Student: What is the starting design, and how does it sit on its target?

The target is a DUF4432 family protein from a Rhodocyclaceae bacterium, possibly a single domain of it: MSLHIDLATAAGEEFAGRLAAAPELRQDALLLTLRDGTSIEIRYAAADAYSLSWQRQGVWGRVDTAPCHPGLATWPNHFHAGDGTVHSDPLTRCGADPRQNLRALLQALAANSAMLGH

The binder is a nanobody: EVQLVESGGGLVQPGGSLRLSCAASGGTLGTSTIGWFRQAPGKEREFVAAIGLVSGRTAYADSVKGRFTISADNSKNTAYLQMNSLKPEDTAVYYCAKRNPYQPLDWGQGTLVTVSS

Tutor: All structures and binding effects here are computed, and none is measured. Numbering runs sequentially along each chain, without an antibody scheme. The binder's framework residues F37 and F47 lie against the target loop bearing P70 and W75. CDR2 grips target D48, CDR3 stretches from target W75 to R93 and A96, and CDR1 reaches target W75, P76 and C94.

Student: What does Y102L do? In CDR3, that tyrosine rests against target R93 and A96.

Tutor: It ranks far worse, with no reliable pose. Leucine is greasy but probably cannot replace a flat ring lying along an arginine.

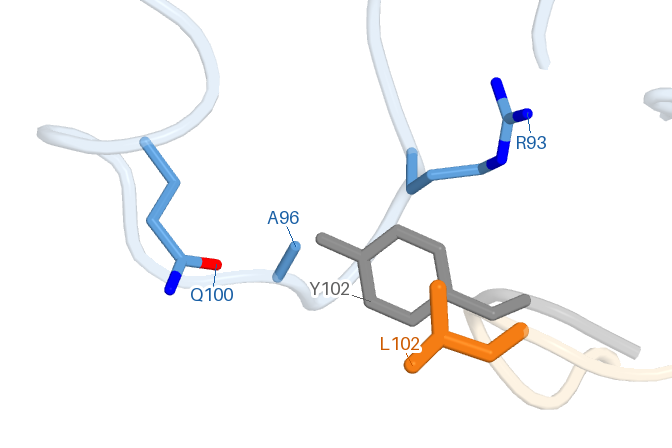
Y102L near target R93, A96 and Q100, with the old side chain gray, the new one orange and target residues blue. The close-ups each come from a single predicted structure, whose polar contacts are dashed; a bond that most other predictions lack is treated as absent in the text.

Student: What about R99V/P101V/Y102V? Binder R99 hydrogen-bonds to the backbone of target A73 and W75 and leans on P76, while binder P101 covers target G95 and A96 beside Y102.

Tutor: Predicted affinity falls sharply, and the binding mode is uncertain. Valine's side chain cannot donate arginine's hydrogen bonds, though any of these CDR3 substitutions could be responsible.

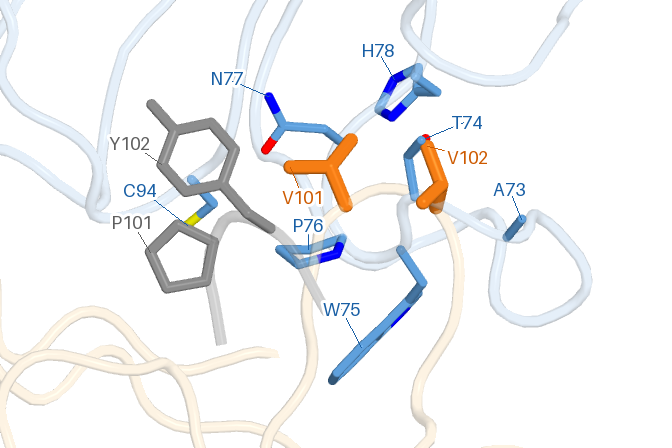
P101V and Y102V, laid onto the parent's pose, with target A73 to H78 and C94.

Student: And A59T/R99L/L105I? Besides R99, this changes CDR2's A59, on target P67, and CDR3's L105, on target W75.

Tutor: It is predicted to be strongly deleterious, with no dependable placement. Leucine keeps some of arginine's bulk without its polar tip, a plausible cause that cannot be separated from the other two changes.

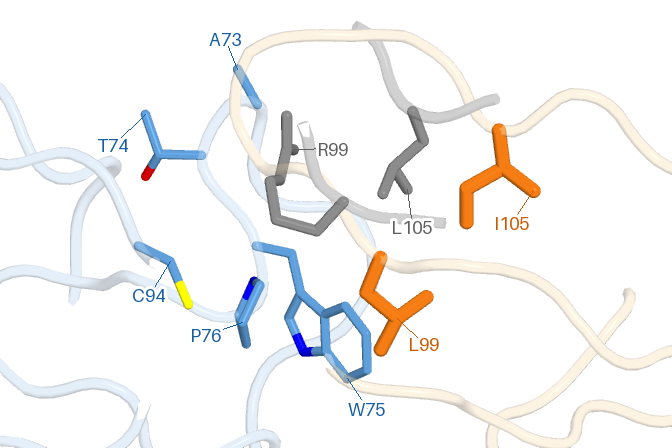
R99L and L105I near target A73 to P76 and C94.

Student: V54N/R99E/Y102N alters the same CDR3 arginine and tyrosine, plus a CDR2 valine that touches target A46 and D48 and bonds to D48 through its backbone. How does it fare?

Tutor: Much worse than the parent in the ranking, and its pose is unresolved. Glutamate may be repelled by the backbone carbonyls that suit arginine, but both asparagines also remove nonpolar surface.

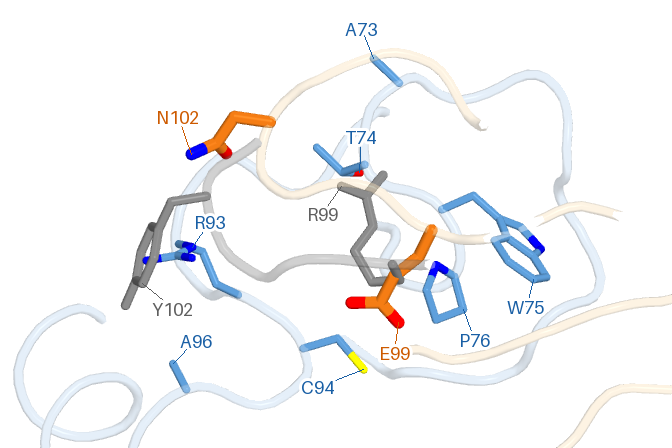
R99E and Y102N with target W75, P76, R93 and A96.

Student: In CDR1, S32 hydrogen-bonds to the backbone of target C94. What happens with S32K?

Tutor: Predicted affinity decreases greatly, and no convincing complex emerges. A long, charged lysine may not fit where the small serine sits.

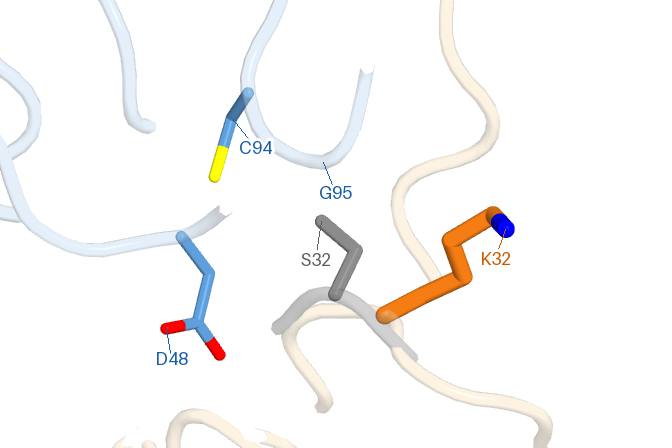
S32K near target D48, C94 and G95.

Student: How about S55V/R57P/P101H? Along with CDR3's proline, it replaces binder S55, which bonds to target D48 through backbone and side chain, and binder R57, which lies on target A49.

Tutor: This variant ranks far worse and has no trustworthy pose. Valine lacks the hydroxyl, proline constrains CDR2, and histidine adds bulk in CDR3, so the blame stays unassigned.

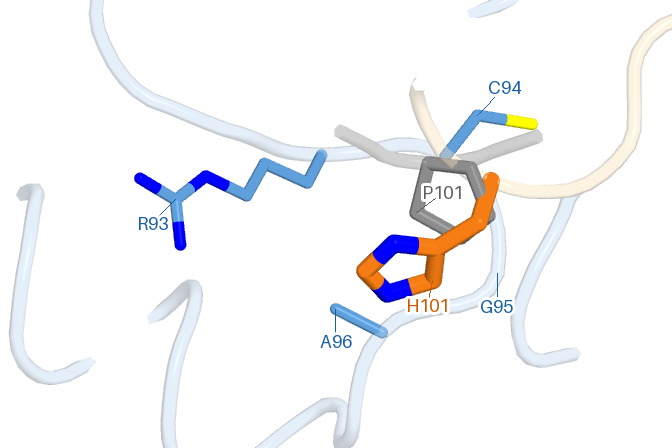
P101H beside target R93, C94, G95 and A96.

Student: Take G35W/L53Y/P101I. Binder G35 only grazes target W75, binder L53 makes a backbone hydrogen bond to target D48, and P101 covers target G95 and A96.

Tutor: Predicted affinity falls steeply, leaving the placement in doubt. Every substitution enlarges a residue, so crowding is possible, though its location is unknown.

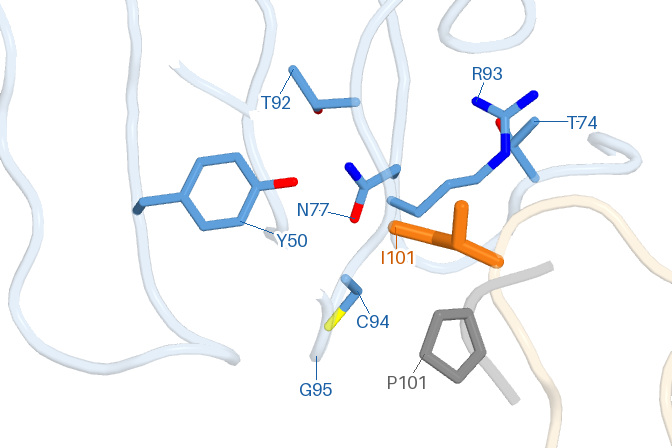
P101I, laid onto the parent's pose, with target residues including T92, R93, C94 and G95.

Student: What does Y102P do at the spot facing target R93 and A96?

Tutor: It is predicted to be highly deleterious, without a credible pose. Proline likely lacks tyrosine's reach and may also bend the loop.

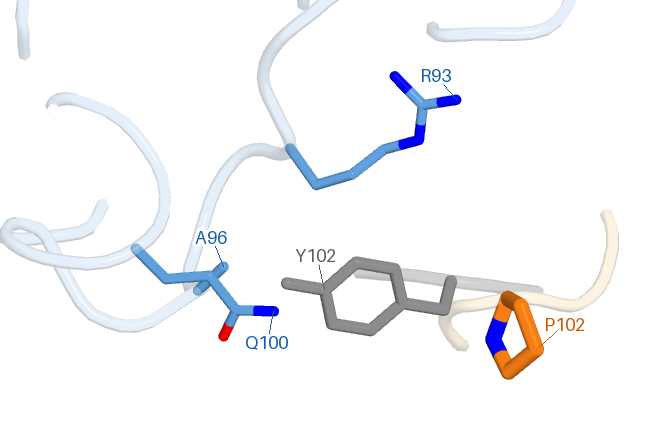
Y102P, laid onto the parent's pose, near target R93, A96 and Q100.

Student: And Y102D, replacing that same ring?

Tutor: It ranks worse, though less drastically. The aspartate touches target R93 and forms a salt bridge with it, but no longer reaches A96. Binder S32 also loses its bond to target C94, F47 its contact with target W75, and P101 its contact with target A96. Charge pairing apparently makes up only part of what the ring provides.

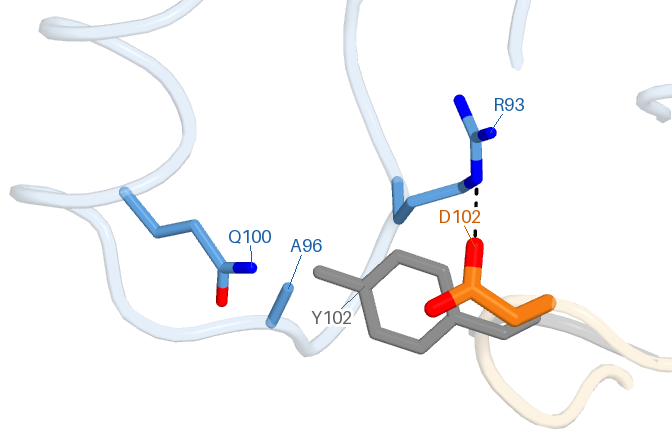
Y102D with target R93, A96 and Q100.

Student: What about V54I in CDR2, where valine meets target A46 and D48?

Tutor: Predicted affinity rises, and this variant becomes the parent. Isoleucine keeps the backbone bond and packing with target D48, while the contact with A46 and binder S32's bond to target C94 disappear. The contacts don't explain the gain. They do suggest that losing that bond is not the whole problem with S32K.

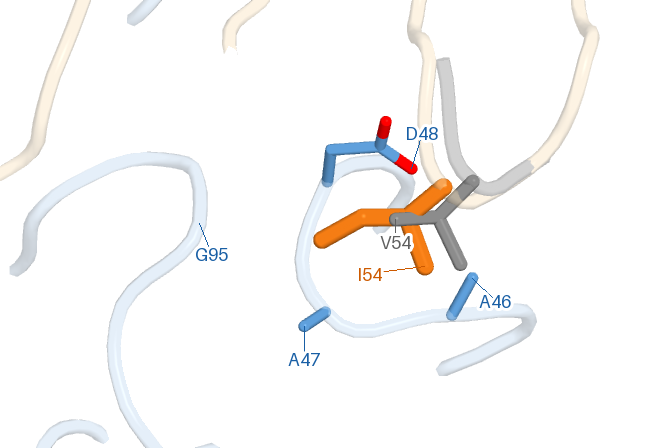
V54I beside target A46, A47, D48 and G95.

Student: On that parent, what does T33R/I34P/Y102F do? In CDR1, T33 rests on target W75 and I34 just brushes it. Binder Y102 now also hydrogen-bonds to target Q100.

Tutor: Predicted affinity decreases sharply, with no reliable binding mode. Phenylalanine keeps the ring and drops the hydroxyl, but the bulky arginine or the proline could equally be at fault.

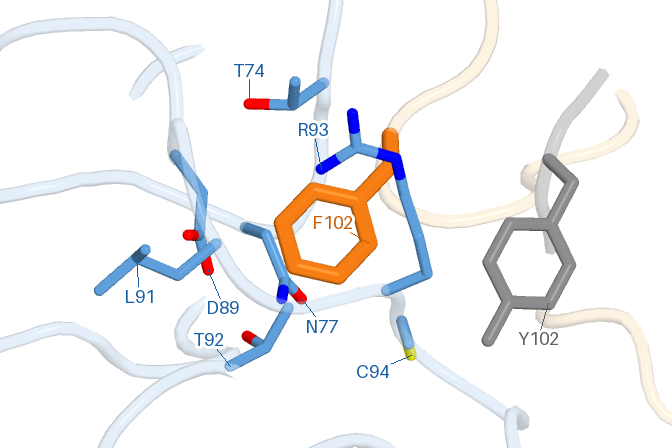
Y102F, laid onto the parent's pose, with target residues including L91, T92, R93 and C94.

Student: And A50I/G52Y/L53R, all in CDR2? A50 contacts target P67 and W75, G52 hardly reaches target D48, and L53 bonds to D48 through its backbone.

Tutor: The combination is predicted to be beneficial and is carried forward as the new parent. Binder I50 now touches target P76 as well as P67 and W75. Binder Y52 lies against target D48 and C94 and hydrogen-bonds to the backbone of T65. Binder R53 keeps the backbone bond, with no salt bridge seen. Binder T33 and A59 lose their contacts with target W75 and P67, respectively. The larger side chains probably fill spare room, although no substitution can be credited alone.

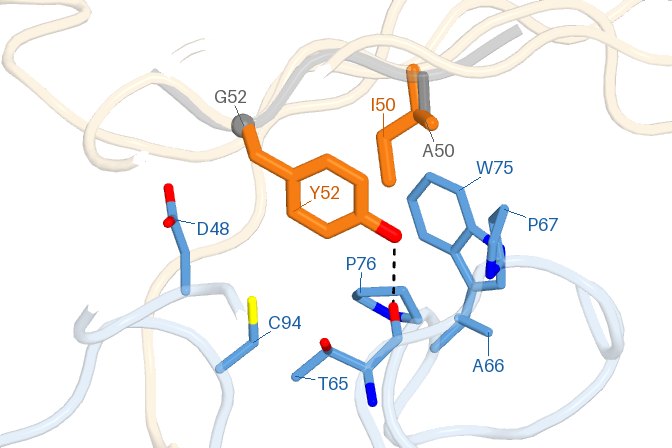
G52Y and A50I among target D48, T65, P67, W75, P76 and C94.

Student: What happens with R99H, where arginine still holds the backbone of target A73 and W75 and leans on P76?

Tutor: It ranks far worse, and the pose becomes uncertain. This time the position is tested alone. Histidine, like valine, leucine and glutamate, lacks the long reach and multiple donors that the target backbone seems to need.

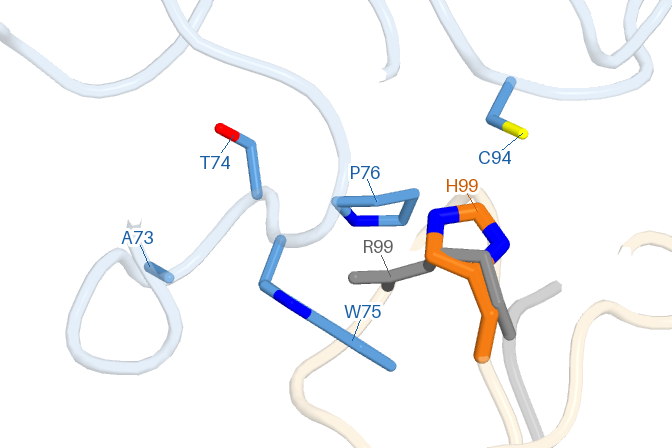
R99H near target A73 to P76 and C94.

Student: And P101S, at the proline over target G95 and A96?

Tutor: Predicted affinity falls. Serine loses both contacts and only skims target R93. Binder Y102 slips off target A96, although binder T33 picks up target P76. Proline probably supplies both a close fit and a stiff loop that positions the tyrosine.

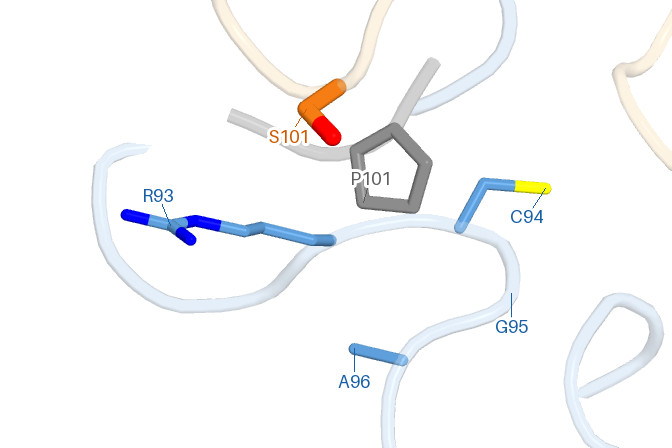
P101S with target R93, C94, G95 and A96.

Student: How does Y52I/I54H/P101A fare? It replaces the tyrosine at target T65, D48 and C94, the isoleucine on target D48, and that same proline.

Tutor: It is predicted to be severely deleterious, with no clear pose. Isoleucine cannot make tyrosine's hydrogen bond, histidine changes the packing surface, and alanine likely loosens CDR3, so several causes are possible.

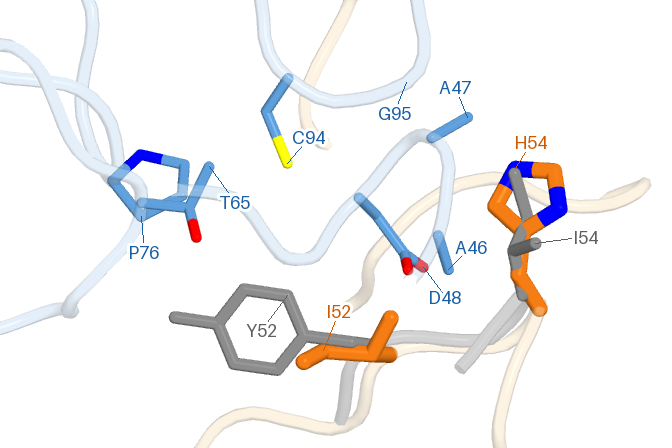
Y52I and I54H, laid onto the parent's pose, near target D48, T65 and C94.

Student: What about L105N, where the leucine lies against target W75?

Tutor: Predicted affinity decreases greatly. Asparagine still touches the tryptophan, and binder A97 and R99 gain packing on it, but binder F47 loses it and binder Y52 leaves target C94. A polar amide probably suits this hydrophobic cluster poorly, even while making contact.

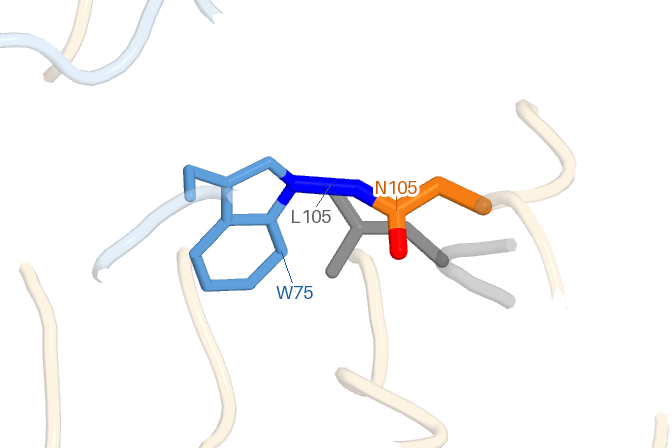
L105N against target W75.

Student: Which design ranks best overall?

Tutor: The one carrying A50I/G52Y/L53R/V54I, which ranks far better than the start and has a confidently predicted interface: EVQLVESGGGLVQPGGSLRLSCAASGGTLGTSTIGWFRQAPGKEREFVAIIYRISGRTAYADSVKGRFTISADNSKNTAYLQMNSLKPEDTAVYYCAKRNPYQPLDWGQGTLVTVSS

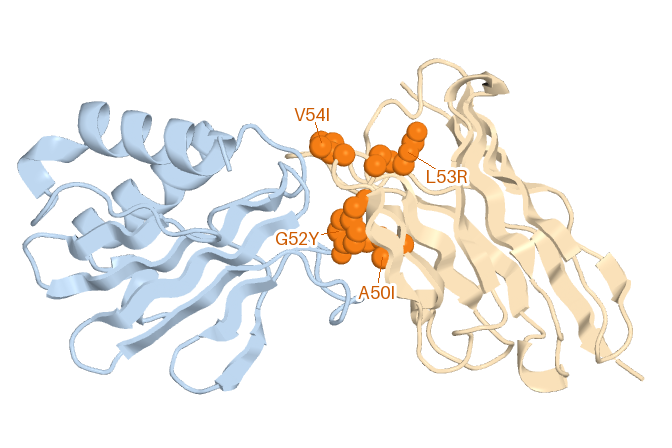
The final complex, with the target pale blue, the binder pale orange and side chains that differ from the start as orange spheres.

Student: So what does this target want from a binder?

Tutor: The predictions favor a hydrophobic cradle for target W75 and the nearby prolines, made of binder F37, F47, I50 and L105. Around target D48, they favor backbone hydrogen bonds from binder positions 53 to 55, with isoleucine at 54 and the serine hydroxyl retained at 55. Binder Y52 links that region to target T65 and C94, though its benefit is seen only together with I50 and R53.

In CDR3, they favor arginine at 99 for the backbone of target A73 and W75, proline at 101 over target G95 and A96, and tyrosine at 102 along target R93. They argue against shortening that arginine, loosening the proline, trading the tyrosine ring even for a salt bridge, or placing lysine at binder position 32 or a polar amide at 105.